# Substitutions in a nanobody against a Tll0287-like domain

A glutamate flanked by leucine, valine and isoleucine side chains marks a helical surface of the target, a Tll0287-like domain-containing protein from unclassified Idiomarina. The binder is a 125-residue nanobody. All structures and outcomes here are computational predictions, untested by experiment.

Target sequence: MRMLILMLVLLPIISYGAEENDRSNEDFRSAAMLLGVELKSVLMTTIQKDGYIKAVDVCNHEAPEIASKVTETTGLNVGRTSLRVRNPANSPTEEQKQVLREFETRWRTTQANPPETSYVDKEGNTVWMKAIVMQPQCVACHGANLAPALKKEILSRYPKDEAIDFQPGQLRGAFVVTSK

Starting nanobody: QVQLQESGGGLVQAGGSLRLSCAASGRTFIIPAMGWFRQAPGKEREFVATIRVIRGSTYYTDSVKGRFTISRDNAKNTVYLQMNSLKPDDTAVYYCAAAVNTDGGLITPEEYDYWGQGTQVTVSS

Predicted complex (target, then binder):
């Protein structure tokens, strides 16, 4: 009986798991945001100055370089994936496909905040993913009714393009951030 | 929240140089864009320079081109403004600003989400 009272004065067992995961998730989220903002900025600037056709060319050449610079700057491998990709290099792993399907279900149900999650993959790497939701400005390149000249340009660069027929508010894909 | 702290202001004779620094804290990520604005007494805050941190692209208002250079140190989450060949018309409070959304030209104060307290630069004749 007296020993139970003294155990209340013992040093608290500090749980670091939740706080460290929160800081690591903040780093992952920040790296994904950095990629998204930079890619959007290049795209929007090019569209405004030179139009949509030139923007396809610029994104084809600059997107990998921007992703590489974000990875180099943050120390985290940062990219994007989707169940329907424009660039085949962004094709998801089987684990990522499962996350994307779960994101579609969660997003369809709530639409409050784009879903995100983290997990440890088969190689032991921490992987963080966050849904990318279609915005109205994305419809010109990813919607149902692309201008014919733009569609031709996209297919000339991405002959296996699957990233069409999206509507605003639908899940477009996800950011993928991997530590290692 | 992001906190921005400017330093490096002061008094300098015309033709001289100053280097302003702006350190960002309170977050663990690199801010996508940072810039400098200035405000002379009785005038509106005006754009000076901006830098996109990842791509390194820069833009300057016409009156400072060739004299001012904006640069970044991503490891320190810090942006610099090197100001050379200073003129009395450069006298102002200089504000550091940070933008999370970089869709626009980044030349208006409304495009920036976070602001520093400002540092005084005075250029004497």
């Amino acid at each position: 009986m007296r020993m139970l009272i003294l155990m209340l004065v013992l040093l608290p067992i500090i749980s670091y798991g939740a706080e460290e995961n929160d800081r690591s998730n903040e780093d992952f989220r920040s790296a994904a945001m950095l990629l998204g903002v930079e890619l959007k900025s290049v795209l929007m600037t090019t569209i405004q100055k030179d139009g949509y056709i030139k923007a396809v060319d610029v994104c084809n050449h600059e997107a990998p370089e921007i992703a590489s610079k974000v990875t180099e700057t943050t120390g985290l491998n940062v990219g994007r994936t989707s169940l329907r990709v424009r660039n085949p290099a962004n094709s998801p792993t089987e684990e990522q496909k499962q996350v994307l399907r779960e994101f579609e279900t969660r997003w369809r149900t709530t639409q409050a905040n784009p879903p995100e999650t983290s997990y440890v993959d088969k190689e032991g790497n921490t992987v963080w993913m966050k849904a990318i939701v279609m915005q109205p400005q994305c419809v010109a390149c990813h919607g149902a009714n692309l201008a014919p000249a733009l569609k031709k340009e996209i297919l000339s660069r991405y002959p296996k393009d699957e990233a069409i027929d999206f509507q605003p508010g639908q899940l477009r894909g996800a950011f993928v951030v991997t530590s290692k | 929240q992001v906190q921005l702290q400017e330093s490096g202001g002061g008094l300098v004779q015309a033709g001289g140089s100053l280097r302003l620094s702006c350190a960002a804290s309170g977050r663990t990520f690199i801010i996508p864009a940072m810039g400098w604005f200035r405000q002379a007494p009785g005038k509106e805050r005006e754009f000076v320079a901006t830098i996109r941190v990842i791509r390194g692209s820069t833009y300057y208002t016409d009156s400072v081109k060739g004299r001012f250079t904006i640069s970044r140190d991503n490891a320190k989450n810090t942006v610099y403004l090197q100001m050379n060949s200073l003129k009395p018309d450069d006298t102002a409070v200089y504000y550091c600003a940070a933008a999370v959304n970089t869709d626009g030209g980044l030349i208006t104060p409304e495009e920036y989400d976070y602001w520093g307290q400002g540092t005084q630069v005075t250029v004497s004749s």

Numbering is sequential along each chain and follows no antibody scheme. The glutamate is target Glu38, which initially forms a salt bridge with Arg55 of the binder's CDR2 loop. Beside it, binder Ile54 lies against target Leu34, Glu38, Lys69, Val70 and Thr73. CDR1 reaches target Asp27, Ser30, Leu34, Val37 and Thr73, while CDR3 meets target Met33, Val37, Lys40 and Ser41. Each variant is built from and compared with the current lead, the best design up to that point.

## 1. T102S

The modelled interface after T102S is plausibly as stable as before. In CDR3, Thr102 rests on target Val37 and makes a backbone hydrogen bond with target Ser41; serine, lacking the methyl group, only grazes Val37. Other contacts rearrange, perhaps in compensation, with binder Arg52 trading target Ser41 for a salt bridge to Glu38. The starting design remains the current lead.

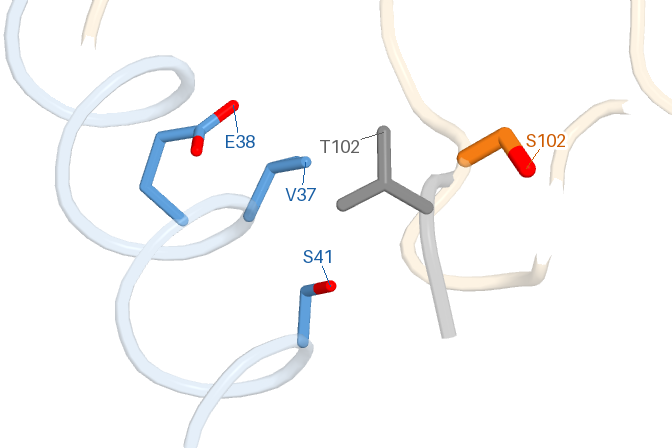
T102S with target Val37, Glu38 and Ser41, showing the old side chain in gray, the new in orange and target residues in blue. Throughout, dashed lines are the polar contacts of just the one model drawn; the text follows the consensus of the predictions, so the two can differ.

## 2. I54Y

For this binder, I54Y is predicted to hinder binding severely. Ile54 of CDR2 nestles among target Leu34, Val70 and their neighbours, whereas the tyrosine variant cannot be placed reliably. The niche probably suits a compact aliphatic group better than a long aromatic with a polar tip.

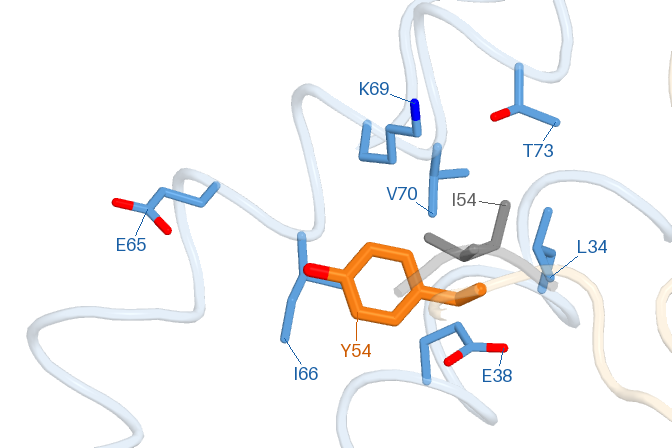
I54Y amid target residues including Leu34, Glu38, Lys69, Val70 and Thr73.

## 3. D103S

If D103S is introduced, binding is expected to stay about the same. Asp103 of CDR3 forms a salt bridge with target Lys40, which serine scarcely reaches. This charge pair therefore seems dispensable here, although the substitution is not retained.

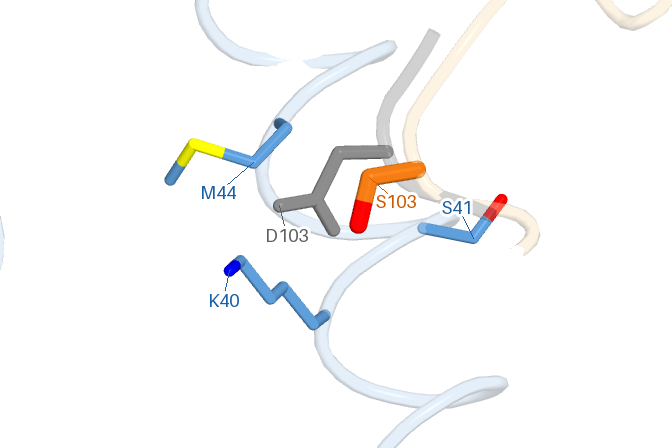
D103S beside target Lys40, Ser41 and Met44.

## 4. I30M, P32G and R52L

In silico, affinity with I30M, P32G and R52L declines relative to the current lead. Beforehand, CDR1 residue Ile30 touches target Thr73, nearby Pro32 covers target Leu34 and Val37, and CDR2 residue Arg52 hydrogen-bonds to target Ser41. The variant has no dependable binding geometry. Glycine may loosen CDR1, but the three effects cannot be separated.

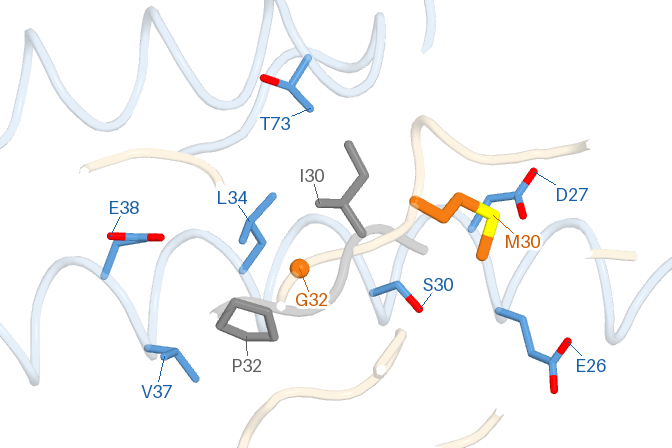
I30M and P32G with target residues including Leu34, Val37 and Thr73.

## 5. P32L

The modelled interface after P32L is plausibly more stable, and this variant becomes the current lead. Like proline, leucine in CDR1 contacts target Leu34 and Val37, but the nanobody shifts. Binder Arg27 gains a salt bridge to target Asp27, and binder Phe29 settles against target Asp27 and Thr74, while binder Asn74, Val100 and Thr102 lose packing. Leucine may let the loop seat better while keeping the hydrophobic patch covered.

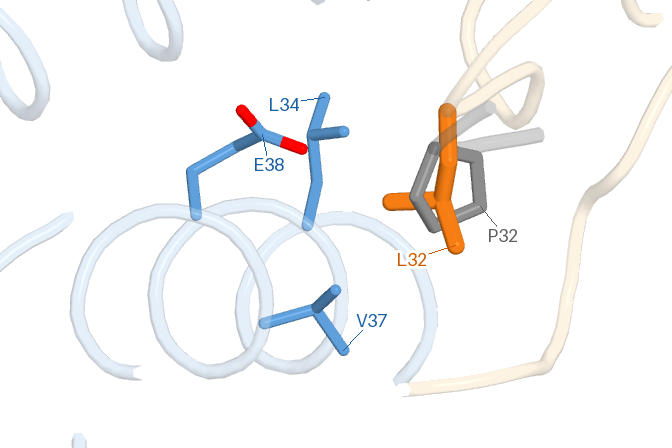
P32L beside target Leu34, Val37 and Glu38.

## 6. G104D

G104D is predicted to hinder binding greatly. Gly104 of CDR3 has no persistent target contact, yet aspartate leaves the complex without a reliable model. Lost contacts do not explain this; the loop may need glycine's small size or backbone freedom.

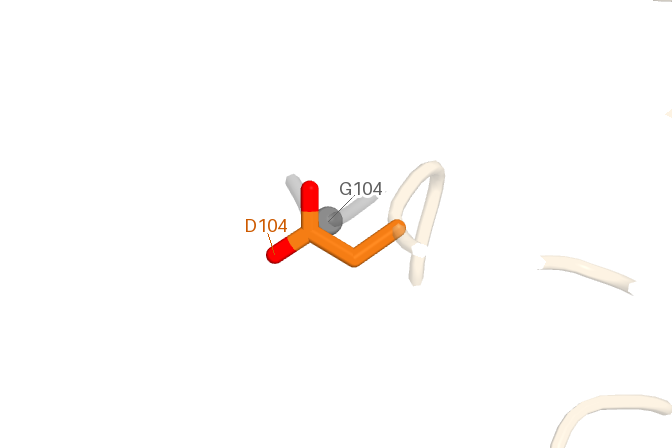
G104D, with no target residue near enough to draw.

## 7. S57R

With S57R introduced, binding is expected to weaken. Neither serine nor arginine at this CDR2 position contacts the target steadily, but binder Arg52 and Arg55 both lose their hydrogen bonds to target Ser41. A third arginine in the loop may disturb the other two.

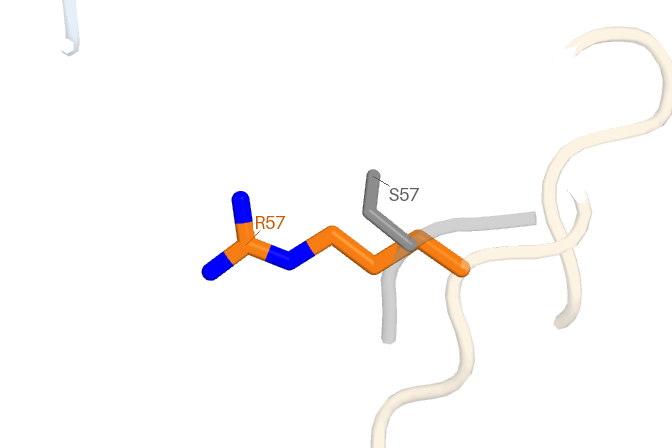
S57R, with no target residue within drawing range.

## 8. R27L, R55E and T102I

Computed affinity with R27L, R55E and T102I falls far below that of the current lead, and no trustworthy pose emerges. The variant removes the arginines that pair with target Asp27 and Glu38 and enlarges a CDR3 residue that only brushes target Val37. Binder Glu55 could be repelled by target Glu38, although that substitution is not tested alone.

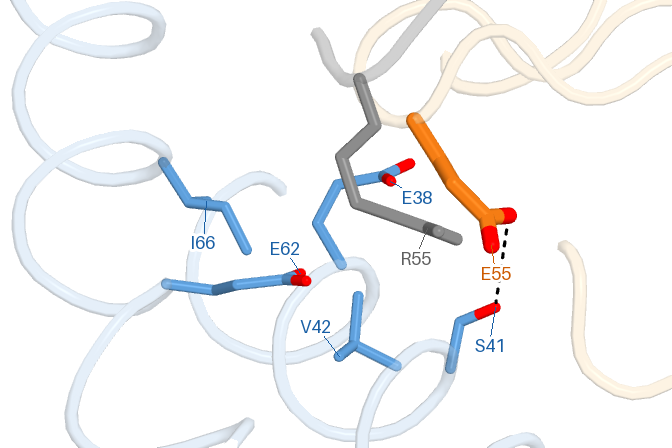
R55E with target Glu38, Ser41, Val42, Glu62 and Ile66.

## 9. D103F

After D103F, the modelled interface is plausibly much less stable. This CDR3 position exchanges a salt bridge with target Lys40 for packing against target Val37, and binder Arg52 loses its hydrogen bond to target Ser41. Because serine is tolerated in the starting design, the ring's bulk is a likelier cause than the missing charge alone.

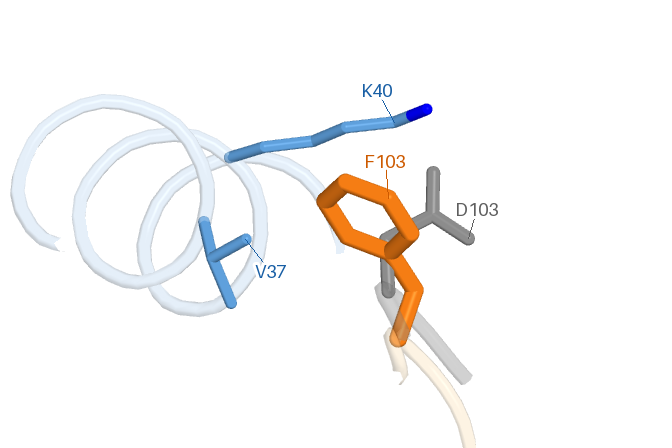
D103F beside target Val37 and Lys40.

## 10. V100A

For this binder, V100A is predicted to help binding, and it joins P32L in the current lead. Valine and alanine at this CDR3 position both make only marginal contact with target Met33, so the contacts offer no explanation. A smaller side chain might ease the loop's own packing.

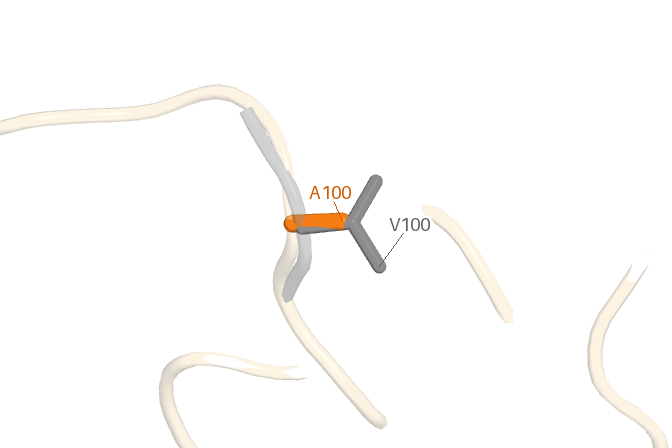
V100A, with the old binder overlaid on the new pose and no target residue close enough to show.

## 11. S57R

If S57R is introduced into the new lead, predicted binding weakens. Ser57 has no stable target partner, whereas the arginine approaches the like-charged target Lys49. Binder Arg55 also loses its salt bridge to target Glu38 and its hydrogen bond to target Ser41, again suggesting interference within an arginine-rich CDR2.

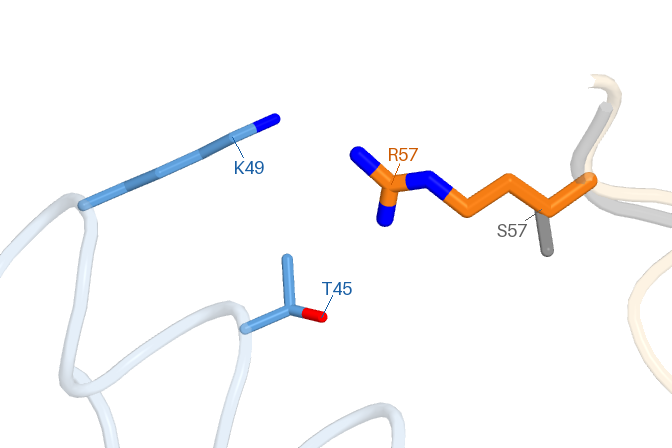
S57R near target Thr45 and Lys49.

## 12. S57R, D103F and G104D

In silico, combining S57R, D103F and G104D lowers affinity sharply. Binder Arg57 skims target Thr45, binder Phe103 keeps contact with target Val37 but forfeits the Lys40 salt bridge, and binder position 104 still has no steady partner. Each substitution is unfavorable alone, and together they show no rescue.

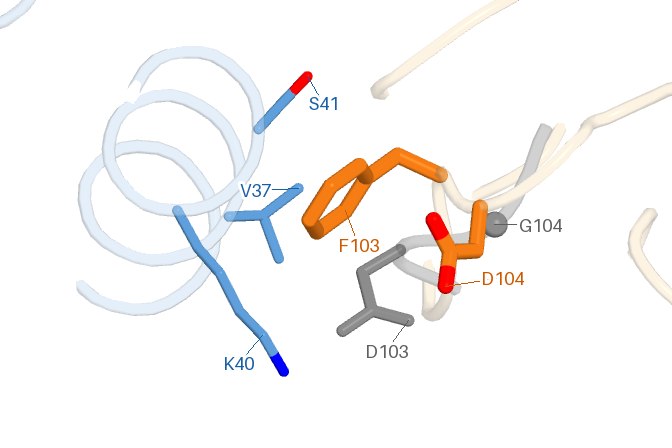
D103F and G104D near target Val37, Lys40 and Ser41, with the old binder overlaid on the new pose.

## 13. D103F

With D103F alone in the Ala100 background, the modelled interface is plausibly less stable. Aspartate touches target Val37 and pairs with target Lys40; phenylalanine loses the charge pair and spreads across Met33, Val37 and Lys40. The broader packing apparently does not repay the cost of accommodating the ring.

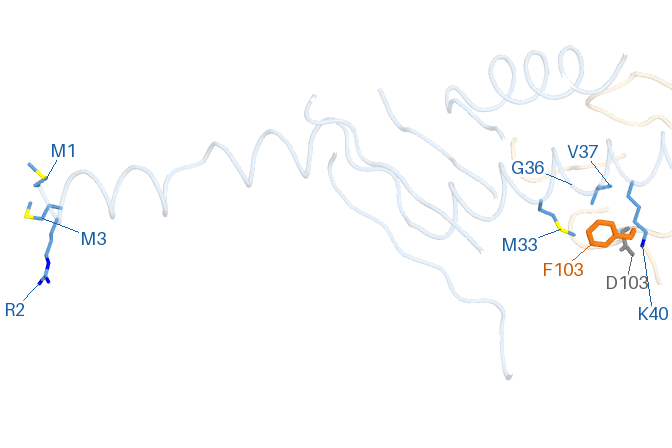
D103F with target residues including Met33, Val37 and Lys40.

## 14. R52H

R52H is predicted to hinder binding severely. In the current lead, Arg52 of CDR2 forms a salt bridge with target Glu38, while the histidine variant has no well-defined placement. Shorter and mostly neutral, histidine probably cannot reproduce that pairing, and its polar ring may pack poorly here.

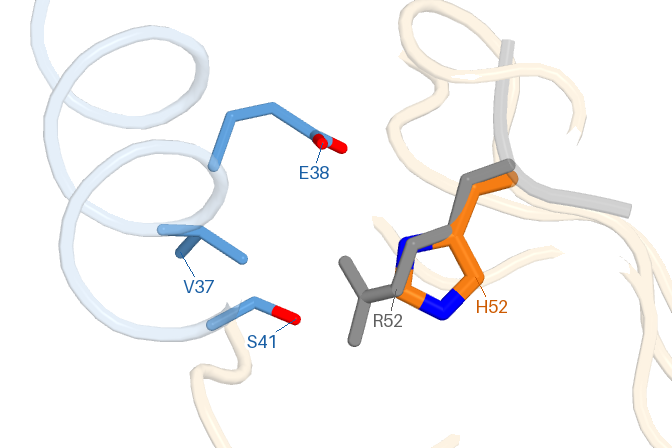
R52H beside target Val37, Glu38 and Ser41.

## 15. L32F

Introducing L32F is expected to weaken binding. Leu32 of CDR1 contacts both target Leu34 and Val37, but phenylalanine retains only Val37. This patch seems to fit a branched aliphatic side chain better than a flat ring.

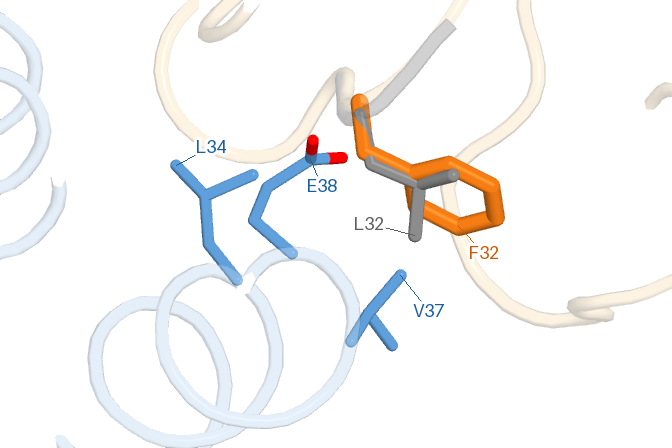
L32F beside target Leu34, Val37 and Glu38.

## 16. R52L, R55T and S57R

Computed affinity with R52L, R55T and S57R improves over the current lead, and all three are carried forward. Both salt bridges to target Glu38 give way to hydrogen bonds: binder Thr55 bonds to it through side chain and backbone, and binder Val53 and Ile54 add backbone bonds. Thr55 also preserves contact with target Ile66, while binder Leu52 lies against target Val37 and Glu38.

Binder position 57, previously unengaged, now rests on target Ser41 and Val42 and forms a salt bridge with Glu62. Binder Tyr59 gains a hydrogen bond to target Ser41, although some CDR1 packing and the salt bridge to target Lys40 are lost.

S57R alone is unfavorable in both earlier backgrounds, so removing the neighbouring arginines may let it fit and bring the loop backbone closer to Glu38. The gain can be assigned only to the combination.

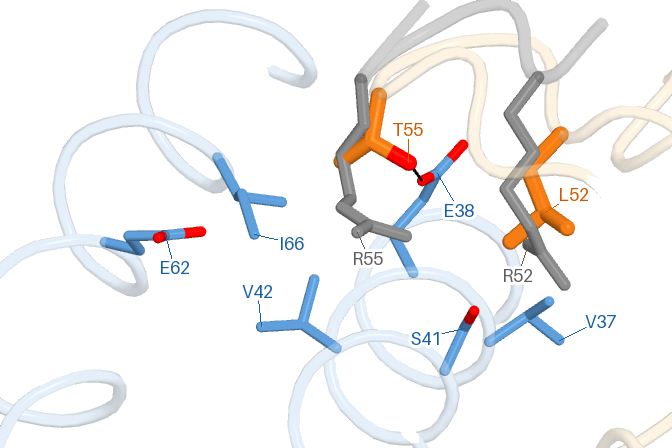
R55T and R52L with target Val37, Glu38, Ser41, Val42, Glu62 and Ile66.

## 17. I54Q, T55H and R57M

The modelled interface after I54Q, T55H and R57M is plausibly far less stable, with no reliable bound arrangement. In CDR2, a polar amide replaces the isoleucine between target Leu34 and Val70, a ring replaces the hydroxyl bonded to target Glu38, and neutral methionine replaces the partner of target Glu62. Any of these changes could contribute.

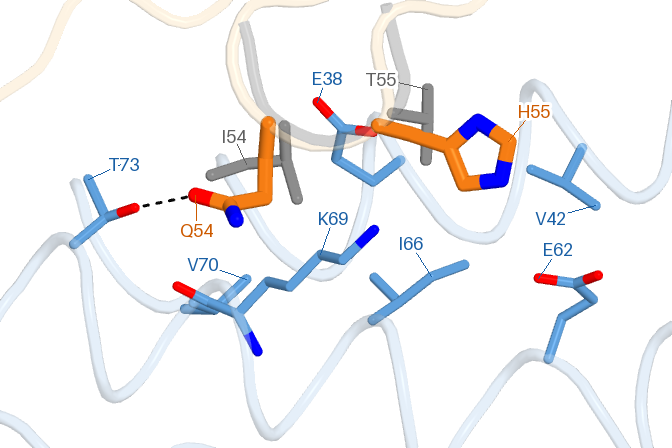
I54Q and T55H with target residues including Glu38, Ile66 and Val70.

## 18. I31V

For this binder, I31V is predicted to hinder binding and is not retained. Either side chain only grazes target Leu34, but the surrounding CDR1 contacts change. Binder Ile30 gains packing against target Asp27 and Thr74, while binder Arg27 loses a salt bridge to target Glu26 and binder Phe29 leaves target Asp27. Ile31 may help hold the loop in position.

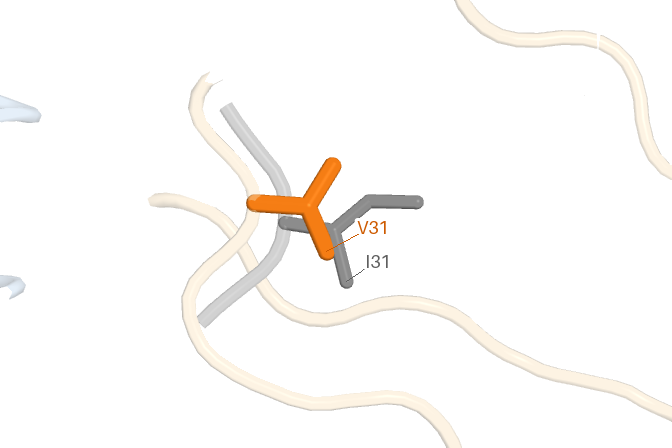
I31V, with no target residue close enough to appear.

## The final design and what the target favors

The best design is variant 16, which carries P32L, R52L, R55T, S57R and V100A. Its interface is modelled with confidence, and its predicted binding is far better than that of the starting nanobody.

Final nanobody: QVQLQESGGGLVQAGGSLRLSCAASGRTFIILAMGWFRQAPGKEREFVATILVITGRTYYTDSVKGRFTISRDNAKNTVYLQMNSLKPDDTAVYYCAAAANTDGGLITPEEYDYWGQGTQVTVSS

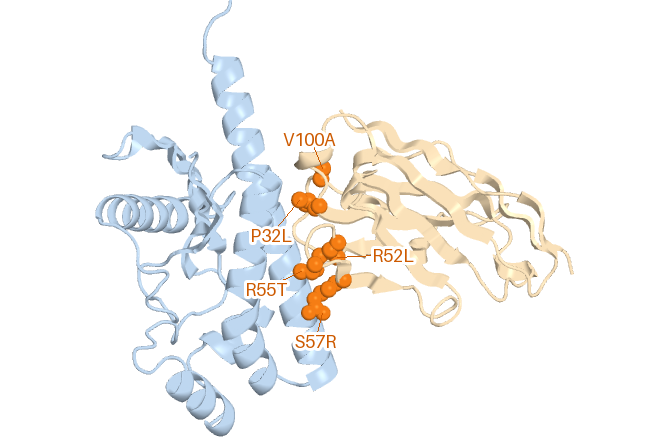
The final complex, with the target in pale blue, the binder in pale orange and side chains that differ from the start as orange spheres.

The predictions favor an interface carried by CDR2, with the backbone of binder residues 53 to 55 and the small hydroxyl side chain of Thr55 hydrogen-bonding to target Glu38. Aliphatic groups surround these bonds: binder Ile54 between target Leu34 and Val70, and binder Leu52 against target Val37. Binder Tyr59 bonds to target Ser41, and binder Arg57 pairs with target Glu62, although that arginine is favored only alongside Leu52 and Thr55.

In CDR1, the models favor leucine at position 32 over target Met33 and Leu34, isoleucine at 31, and arginine at 27 facing target Glu26 and Asp27. CDR3 contributes little direct contact and fares best with small residues: alanine at 100, aspartate or possibly serine at 103, and glycine at 104. The predictions argue against the aromatic replacements tried at binder positions 32, 52, 54 and 103, aspartate at 104, and a third arginine in CDR2.